Side-chain preferences at an antibody interface with WhiB

An arginine in the middle of a run of three marks this site on the transcription factor WhiB from Streptosporangiaceae. It projects from a helix toward acidic residues on both variable domains, VH and VL, of a designed antibody Fv.

The target sequence is: MTYRSTHSNGHPAFLSAEQVRSRLGGATSLPECVYDPELHTGPRRTIESAEQRAAREQVAREVCADCALRRRCGRYALSVRPSSGVWAGRTAAEIGETTSRVESLEVA

The starting design is: VH: QVQLVQSGAEVKKPGASVKVSCKASGYNILYYEINWVRQAPGQGLEWMGDINPLIVDTQYDKKFQGRVTMTRDTSISTAYMELSRLRSDDTAVYYCARSDSYKDDYGGMDVWGQGTTVTVSS VL: DIQMTQSPSFLSASVGDRVTITCRASQGISNYLAWYQQKPEKAPKRLIYAASSLSSGVPSRFSGSGSGTEFTLTISSLQPEDFATYYCQQDLYYPDTFGQGTKLEIK

In silico complex, binder last:
């Protein structure tokens, strides 16, 4: 599987300072992921094995765990509903599951 | 009535662990994070960490990292905070408090438990 | 970590006074600031959230203002039940942090 993206649905690693401010609750500090975007969104034009992807995503989760903006990034990710990447310590699939659960509670 | 009810007071020796419970009632706990905040005698409020009970996601203040574990049991609407390797300066009142994790009016902790006094003495 | 500094640390006032408590953040926190009231032997009670929004059931004599780094809690006409300790708190950046508190006592 080939993975190629420099912008994963507005991932915080690629946001400008102004976009960080507007999308992450007025934050003036940059999120930790800006210092290694491919860790969070995957290597450009490189095939990863399932093991390589899992190892990379685990490191990305650990970087997110130390990010001061993780709470705001988490809320932002729920609104974006990303298709790929690690956001606020969660994969896009995990974020999608959370969004579905929250929407189900709202209807009930 | 929205309510958080905590377990009773604890007296511990240095080196022991304590686990405080926080039972929620009157609301759906999946919409709210649970924060843990402590207050040493005569001192201010100190945030320890939070847990998102839907996805079991936690964040701890670095001063408690490695000593604190926050968990939950959704079947009984209860959150837990466990602090290990206790020291005399861990003597404090420990509070649980909820905050909105998914709505636009997120802002601090709107409901607090009554507090649990933990005394660590040799 | 964001330092939250309250002024004053102690305040003595009479019933009917207008009281102002200030909270300063060490860096911009937008409007992610809450105010709490705590009476002796009791849990804190949230008064204000999002810098200026009044919590349900809180008397209208309480108001909050500010954005960025400077915030103010105002009690327009102090009542006997308002003698307590007040805390500000930010929750934009982990870890959440509280001000050191302002003890408001009867004169």
């Amino acid at each position: 599987m080939t993975y190629r993206s420099t912008h994963s649905n507005g991932h915080p690693a690629f946001l400008s300072a102004e976009q960080v401010r507007s999308r992450l609750g007025g934050a003036t500090s940059l999120p930790e992921c800006v210092y290694d975007p491919e860790l969070h969104t995957g290597p450009r034009r490189t095939i990863e094995s399932a093991e390589q992807r899992a190892a990379r995503e685990q490191v990305a989760r650990e970087v997110c765990a130390d990010c001061a903006l993780r709470r705001r990034c988490g809320r932002y990710a729920l609104s974006v509903r990303p298709s790929s990447g690690v956001w606020a310590g969660r994969t896009a699939a995990e974020i999608g599951e959370t969004t579905s659960r929250v929407e189900s509670l709202e209807v009930a | 009535q929205v309510q958080l009810v905590q377990s009773g007071a604890e007296v511990k020796k240095p080196g022991a662990s304590v686990k405080v419970s926080c039972k929620a009632s009157g609301y759906n706990i999946l919409y709210y994070e649970i924060n843990w905040v402590r207050q040493a005698p005569g001192q201010g409020l100190e945030w320890m960490g939070d847990i998102n009970p839907l996805i079991v996601d936690t964040q701890y203040d670095k001063k408690f990292q490695g000593r604190v574990t926050m968990t939950r049991d959704t079947s009984i609407s209860t959150a837990y905070m466990e602090l290990s390797r206790l020291r005399s300066d861990d003597t404090a009142v420990y509070y649980c408090a909820r905050s909105d994790s998914y709505k636009d009016d997120y802002g601090g902790m709107d409901v607090w438990g009554q507090g649990t006094t933990v005394t660590v003495s040799s | 970590d964001i330092q939250m500094t309250q002024s004053p640390s102690f305040l003595s006032a009479s019933v009917g006074d207008r009281v102002t408590i200030t909270c300063r953040a060490s860096q911009g926190i937008s409007n992610y600031l809450a105010w709490y009231q705590q009476k002796p032997e009791k849990a804190p009670k949230r008064l204000i959230y999002a810098a200026s929004s009044l919590s349900s059931g809180v008397p209208s004599r309480f108001s909050g203002s500010g954005s960025g780094t400077e915030f103010t809690l105002t009690i327009s006409s102090l009542q006997p039940e308002d003698f307590a300790t007040y805390y500000c708190q930010q929750d934009l950046y982990y870890p959440d942090t509280f001000g050191q508190g302002t003890k408001l006592e009867i004169k």

All structures and outcomes here reflect how a structure prediction model sees the interface, and none is a laboratory measurement. Numbering runs sequentially along each chain and follows no antibody scheme. Binder residues carry the prefix VH or VL, and each mutant is compared with the parent sequence, meaning the best design up to that point.

In the starting design the central arginine, target R71, forms salt bridges with VH E33, VH D50 and VL D96. Its neighbour R70 faces CDR-H2, while R72 faces CDR-L1 and CDR-L3. VL also covers the target loop from G25 to S29, and VH reaches the helical target residues from T98 to E106.

The edit VH Q59->Y, in CDR-H2, leaves the ranking about where it was. The glutamine hydrogen-bonds to target R70 and to the backbone of target A65, whereas the tyrosine only grazes target A65, D66, C67 and R70. Exchanging polar bonds for loose aromatic contact appears to be an even trade in this background, and the starting design remains the parent sequence.

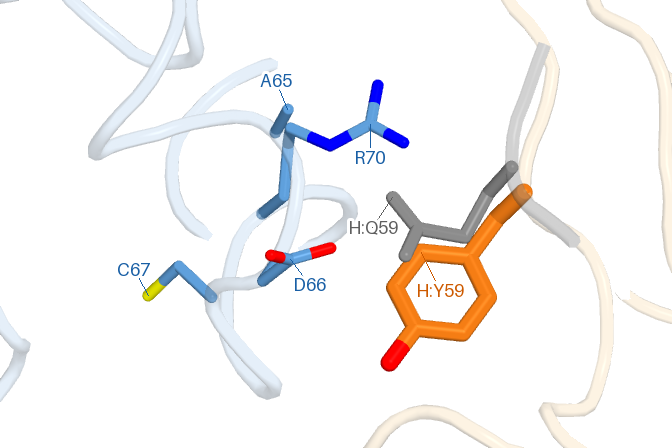
VH Q59->Y is shown with the old side chain in gray, the new one in orange, and target A65, D66, C67 and R70 in blue. Here and below, any dashes link polar atoms that lie close in one sampled model; only those that persist from model to model count as bonds in the text.

With VL L92->F, in CDR-L3, the mutant ranks far worse. The leucine rests against target G25 and R72, between the loop and the helix. The mutant cannot be placed on the target with confidence, so it offers no new contacts to interpret. A rigid phenyl ring may be too bulky for the space that leucine fills, and the leucine stays.

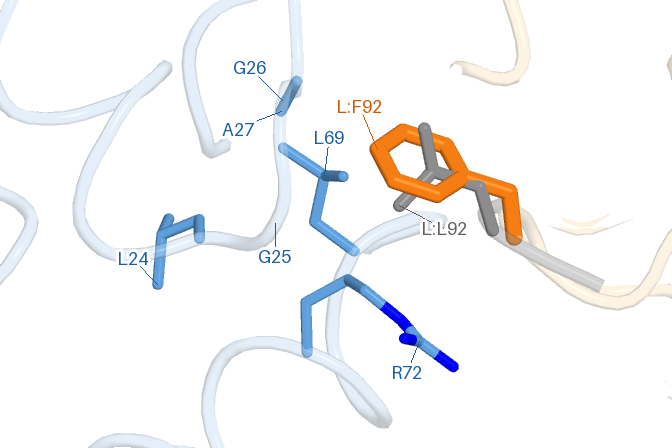
VL L92->F is shown with target L24, G25, G26, A27, L69 and R72.

VH D50->Q, in CDR-H2, also ranks far lower than the parent sequence. The aspartate forms a salt bridge with target R71, and with glutamine in its place no reliable arrangement of the complex emerges. An amide can hydrogen-bond to arginine but cannot balance its charge, which suggests that a short, negatively charged side chain matters here. The edit is discarded.

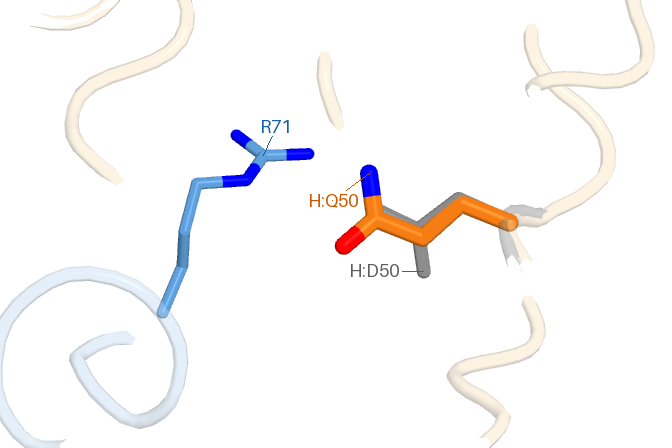
VH D50->Q is overlaid on the pose of the parent sequence, beside target R71.

Predicted binding is stronger after VH Y31->L, in CDR-H1. The tyrosine lies against target L105 and hydrogen-bonds to the backbone of target L105 and E106. The leucine retains only the packing with L105, and elsewhere VL Y93 loses its contact with target A27. Lost contacts do not explain a gain, although a compact aliphatic side chain may simply suit this nonpolar patch better. The mutant becomes the parent sequence.

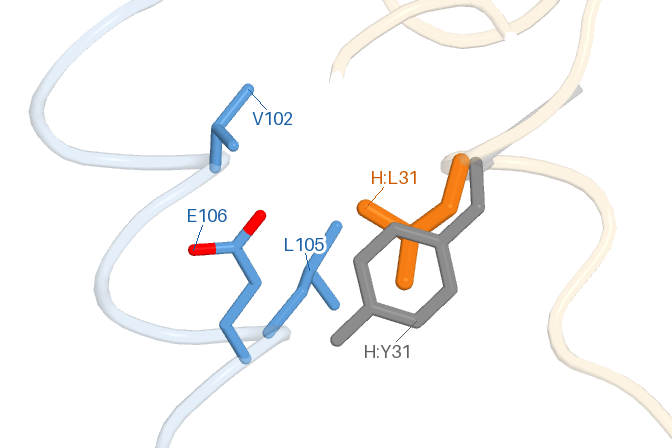
VH Y31->L appears alongside target V102, L105 and E106.

The mutant carrying VL Y94->F, in CDR-L3, ranks far worse. Both residues pack against target A68 and share a main-chain hydrogen bond with it, but only tyrosine also lies against target R70 and R71. Hydrogen bonds disappear elsewhere too: from VH Q59 to target R70, from the VH S101 backbone to target R75, and from the VL D91 backbone to target R71. New packing of VH Q59 on target R70 and of VL Y93 on target A27 does not compensate. Since the edit removes only a hydroxyl, that group probably helps seat the ring among the arginines. The tyrosine is kept.

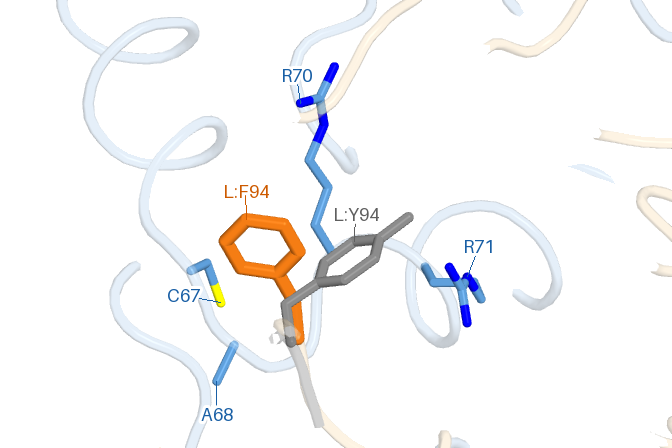
VL Y94->F is drawn with target C67, A68, R70 and R71.

Made again, now in the presence of VH L31, VH Q59->Y ranks higher. The tyrosine once more skims target A65, D66, C67 and R70, while VL Y93 regains target A27 and VH E33 loses its salt bridge with target R71. In this parent sequence the glutamine bonds to target R70 but no longer to A65, so replacing it may cost less than before. The same edit can thus fare differently in different backgrounds, and this time it is carried forward.

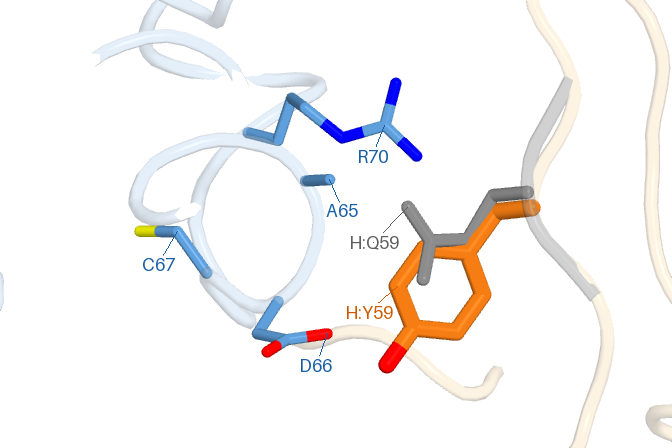
VH Q59->Y is drawn with target A65, D66, C67 and R70.

VL S30->F, in CDR-L1, weakens predicted binding. The serine sits at the fringe of target G25 and G26, and the much larger phenylalanine only brushes G25. VL L92 gains packing with target L69, while VL Y93 loses it with target A27. Glycines offer no side chains for a ring to nestle between, so the added bulk probably stays exposed. The parent sequence keeps its serine.

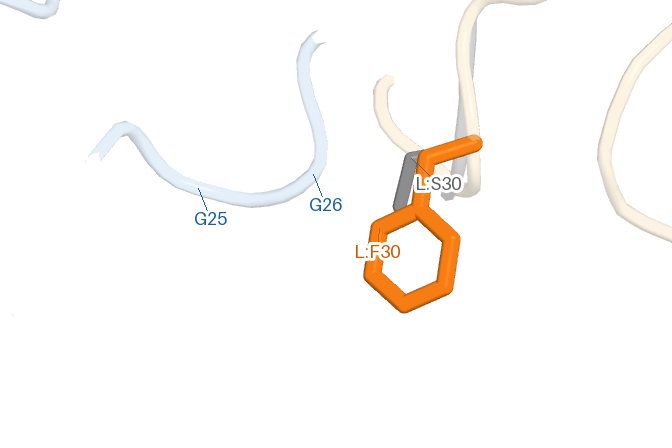
VL S30->F appears beside target G25 and G26.

The ranking hardly moves with VL Y93->L, in CDR-L3. Leucine preserves the packing against target A68 and L69 but gives up the contact with target A27 and the hydrogen bond to the backbone of target T28. The nonpolar contact that both residues share therefore seems to be the more useful part of this position. The edit is not adopted.

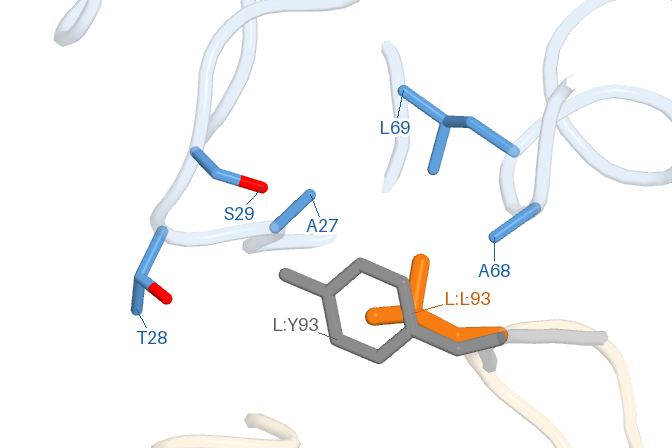
VL Y93->L is shown with target A27, T28, S29, A68 and L69.

VH Y59->F ranks level with the parent sequence. The phenylalanine keeps light contact with target A65, C67 and R70 and no longer reaches target D66. In contrast to the hydroxyl of VL Y94, this one appears dispensable, but removing it brings no advantage and the tyrosine remains.

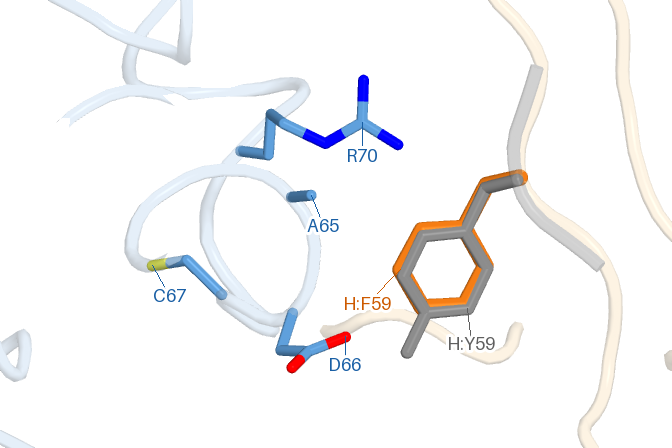
VH Y59->F appears with target A65, D66, C67 and R70.

In CDR-H3, VH Y102->M gives a mutant that ranks lower. The tyrosine packs against target L78 and V102, which the methionine only just reaches. The salt bridge between VH E33 and target R71 returns without making up the difference. A broad ring probably spans these helical residues better than a thin, flexible chain, and the edit is dropped.

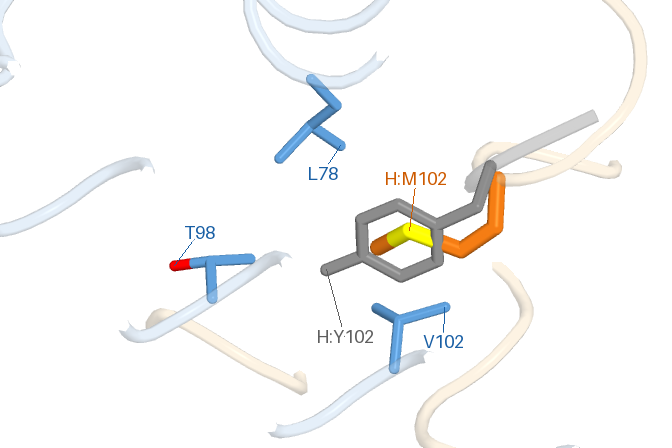
VH Y102->M is drawn with target L78, T98 and V102.

The VL Y32->H mutant, altered in CDR-L1, ranks better. Tyrosine lies against target G25 and R72 without hydrogen-bonding to either. Histidine still packs against G25 and now hydrogen-bonds to its backbone and to target R72, while VH E33 recovers its salt bridge with target R71. The smaller ring, whose nitrogens can donate and accept hydrogen bonds, plausibly matches this polar spot more closely. The edit joins VH L31 and VH Y59 in the parent sequence.

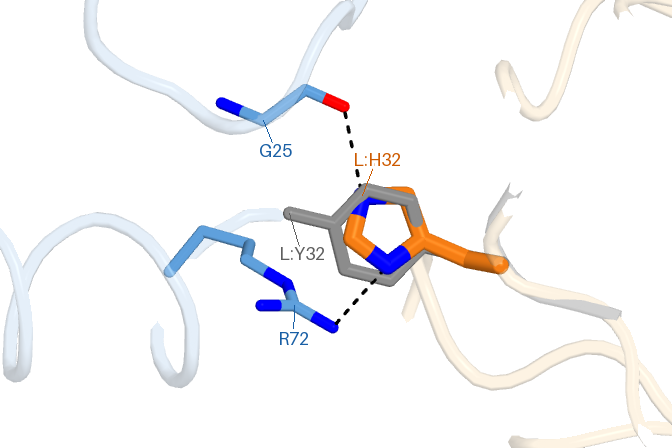
VL Y32->H is shown beside target G25 and R72.

Predicted binding is essentially unchanged by VH D57->E, in CDR-H2. The aspartate pairs with target R70, and the longer glutamate keeps that salt bridge, packs against R70 and also pairs with target R90. VH Y59 settles onto target D66 and R70, but VH E33 loses its salt bridge with target R71. These gains and losses may cancel, and the aspartate is retained.

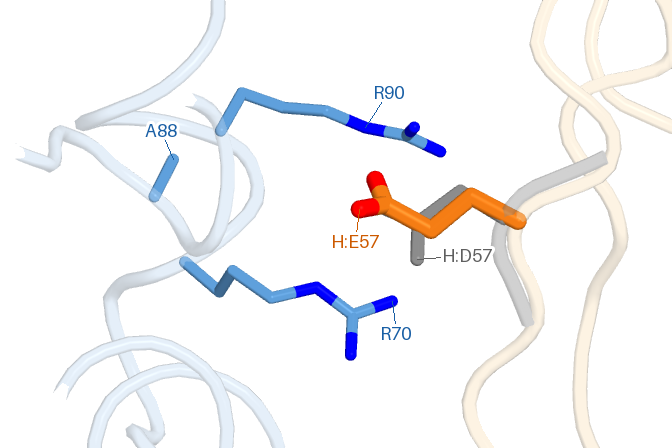
VH D57->E appears with target R70, A88 and R90.

VL Q27->L, in CDR-L1, ranks about the same. The glutamine hydrogen-bonds to target S29, whereas the leucine makes only glancing contact with target T28 and S29. A bond at the rim of the interface, where water can take its place, probably contributes little. The parent sequence is left as it is.

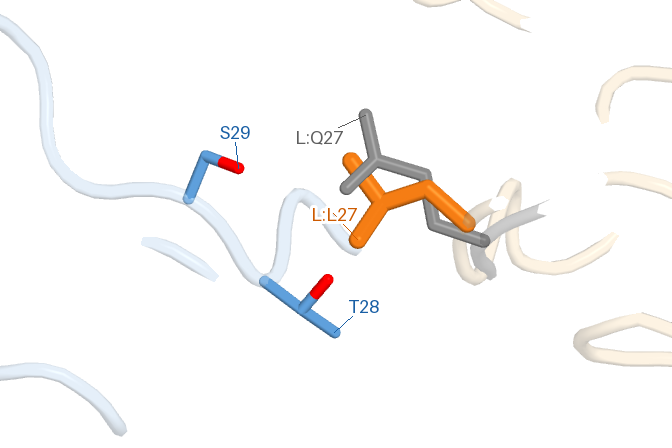
VL Q27->L is drawn beside target T28 and S29.

Introducing VH D100->W into CDR-H3 makes no appreciable difference to the rank. A hydrogen bond from the aspartate's backbone to target R75 gives way to packing of the tryptophan against that arginine, and VH E33 gains a salt bridge with it. Target R75 seems to accommodate either arrangement, and the edit is not carried forward.

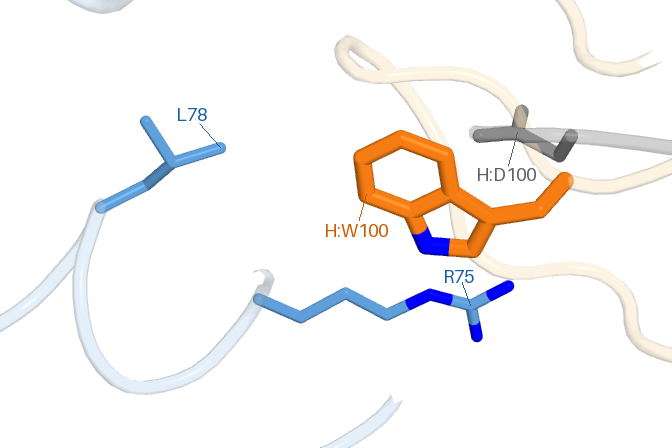
VH D100->W is shown with target R75 and L78.

With VH N28->G, in CDR-H1, the mutant ranks on a par with the parent sequence. The asparagine only brushes target L105, and the glycine has no consistent contact. Elsewhere VH L31 gains packing with target V102, VH Y102 gains it with target T98, and the VL D91 backbone bonds to target R72. These added contacts do not translate into a higher rank, and the asparagine stays.

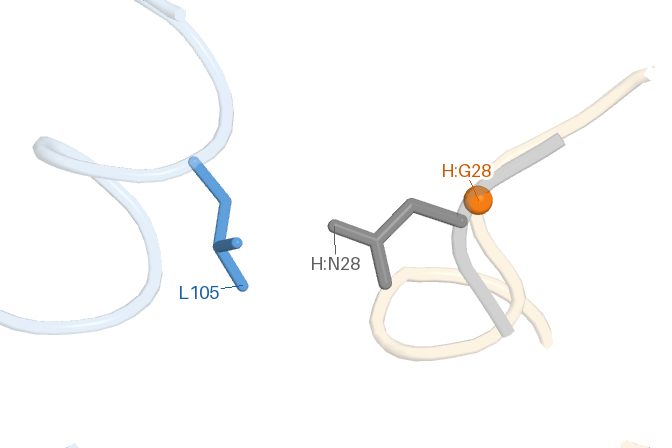
VH N28->G appears beside target L105.

The best design overall combines VH Y31->L, VH Q59->Y and VL Y32->H. It ranks far better than the starting design, and its interface is predicted with confidence.

Its sequence is: VH: QVQLVQSGAEVKKPGASVKVSCKASGYNILLYEINWVRQAPGQGLEWMGDINPLIVDTYYDKKFQGRVTMTRDTSISTAYMELSRLRSDDTAVYYCARSDSYKDDYGGMDVWGQGTTVTVSS VL: DIQMTQSPSFLSASVGDRVTITCRASQGISNHLAWYQQKPEKAPKRLIYAASSLSSGVPSRFSGSGSGTEFTLTISSLQPEDFATYYCQQDLYYPDTFGQGTKLEIK

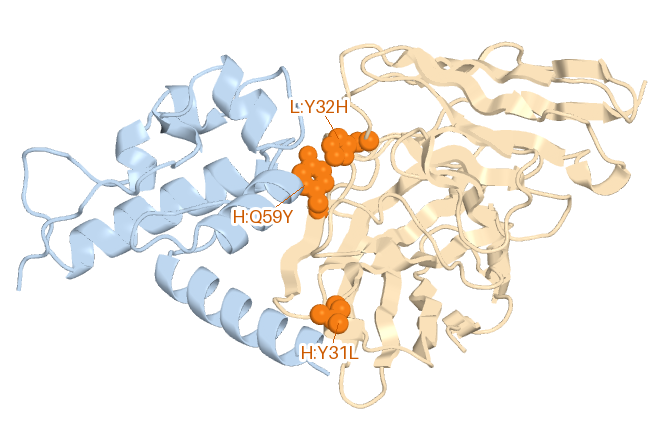
The whole final complex is shown with the target in pale blue, the binder in pale orange, and the side chains that differ from the start as orange spheres.

The predictions favor a binder that meets target R71 with negative charge and surrounds the neighbouring arginines with closely fitted side chains. Aspartate at VH 50, tyrosine at VL 94 and leucine at VL 92 appear to carry this core. VL D96 also pairs with target R71 but is untested, and the salt bridge from VH E33 comes and goes without tracking the rank. Around the core, the preferred residues are histidine at VL 32 for target G25 and R72, leucine at VH 31 for target L105, and tyrosine at VH 102 for target L78 and V102. With VH L31 present, either tyrosine or phenylalanine suits VH 59.

There is more latitude at VH 57, which accepts either acidic residue, and at VL 93, which accepts tyrosine or leucine. VL 27, VH 28 and VH 100 each tolerate the one substitution tried. The changes to avoid, as far as the predictions go, are neutralizing VH D50, removing the hydroxyl of VL Y94, placing a bulky ring at VL 92 or VL 30, and exchanging the ring of VH Y102 for a flexible chain.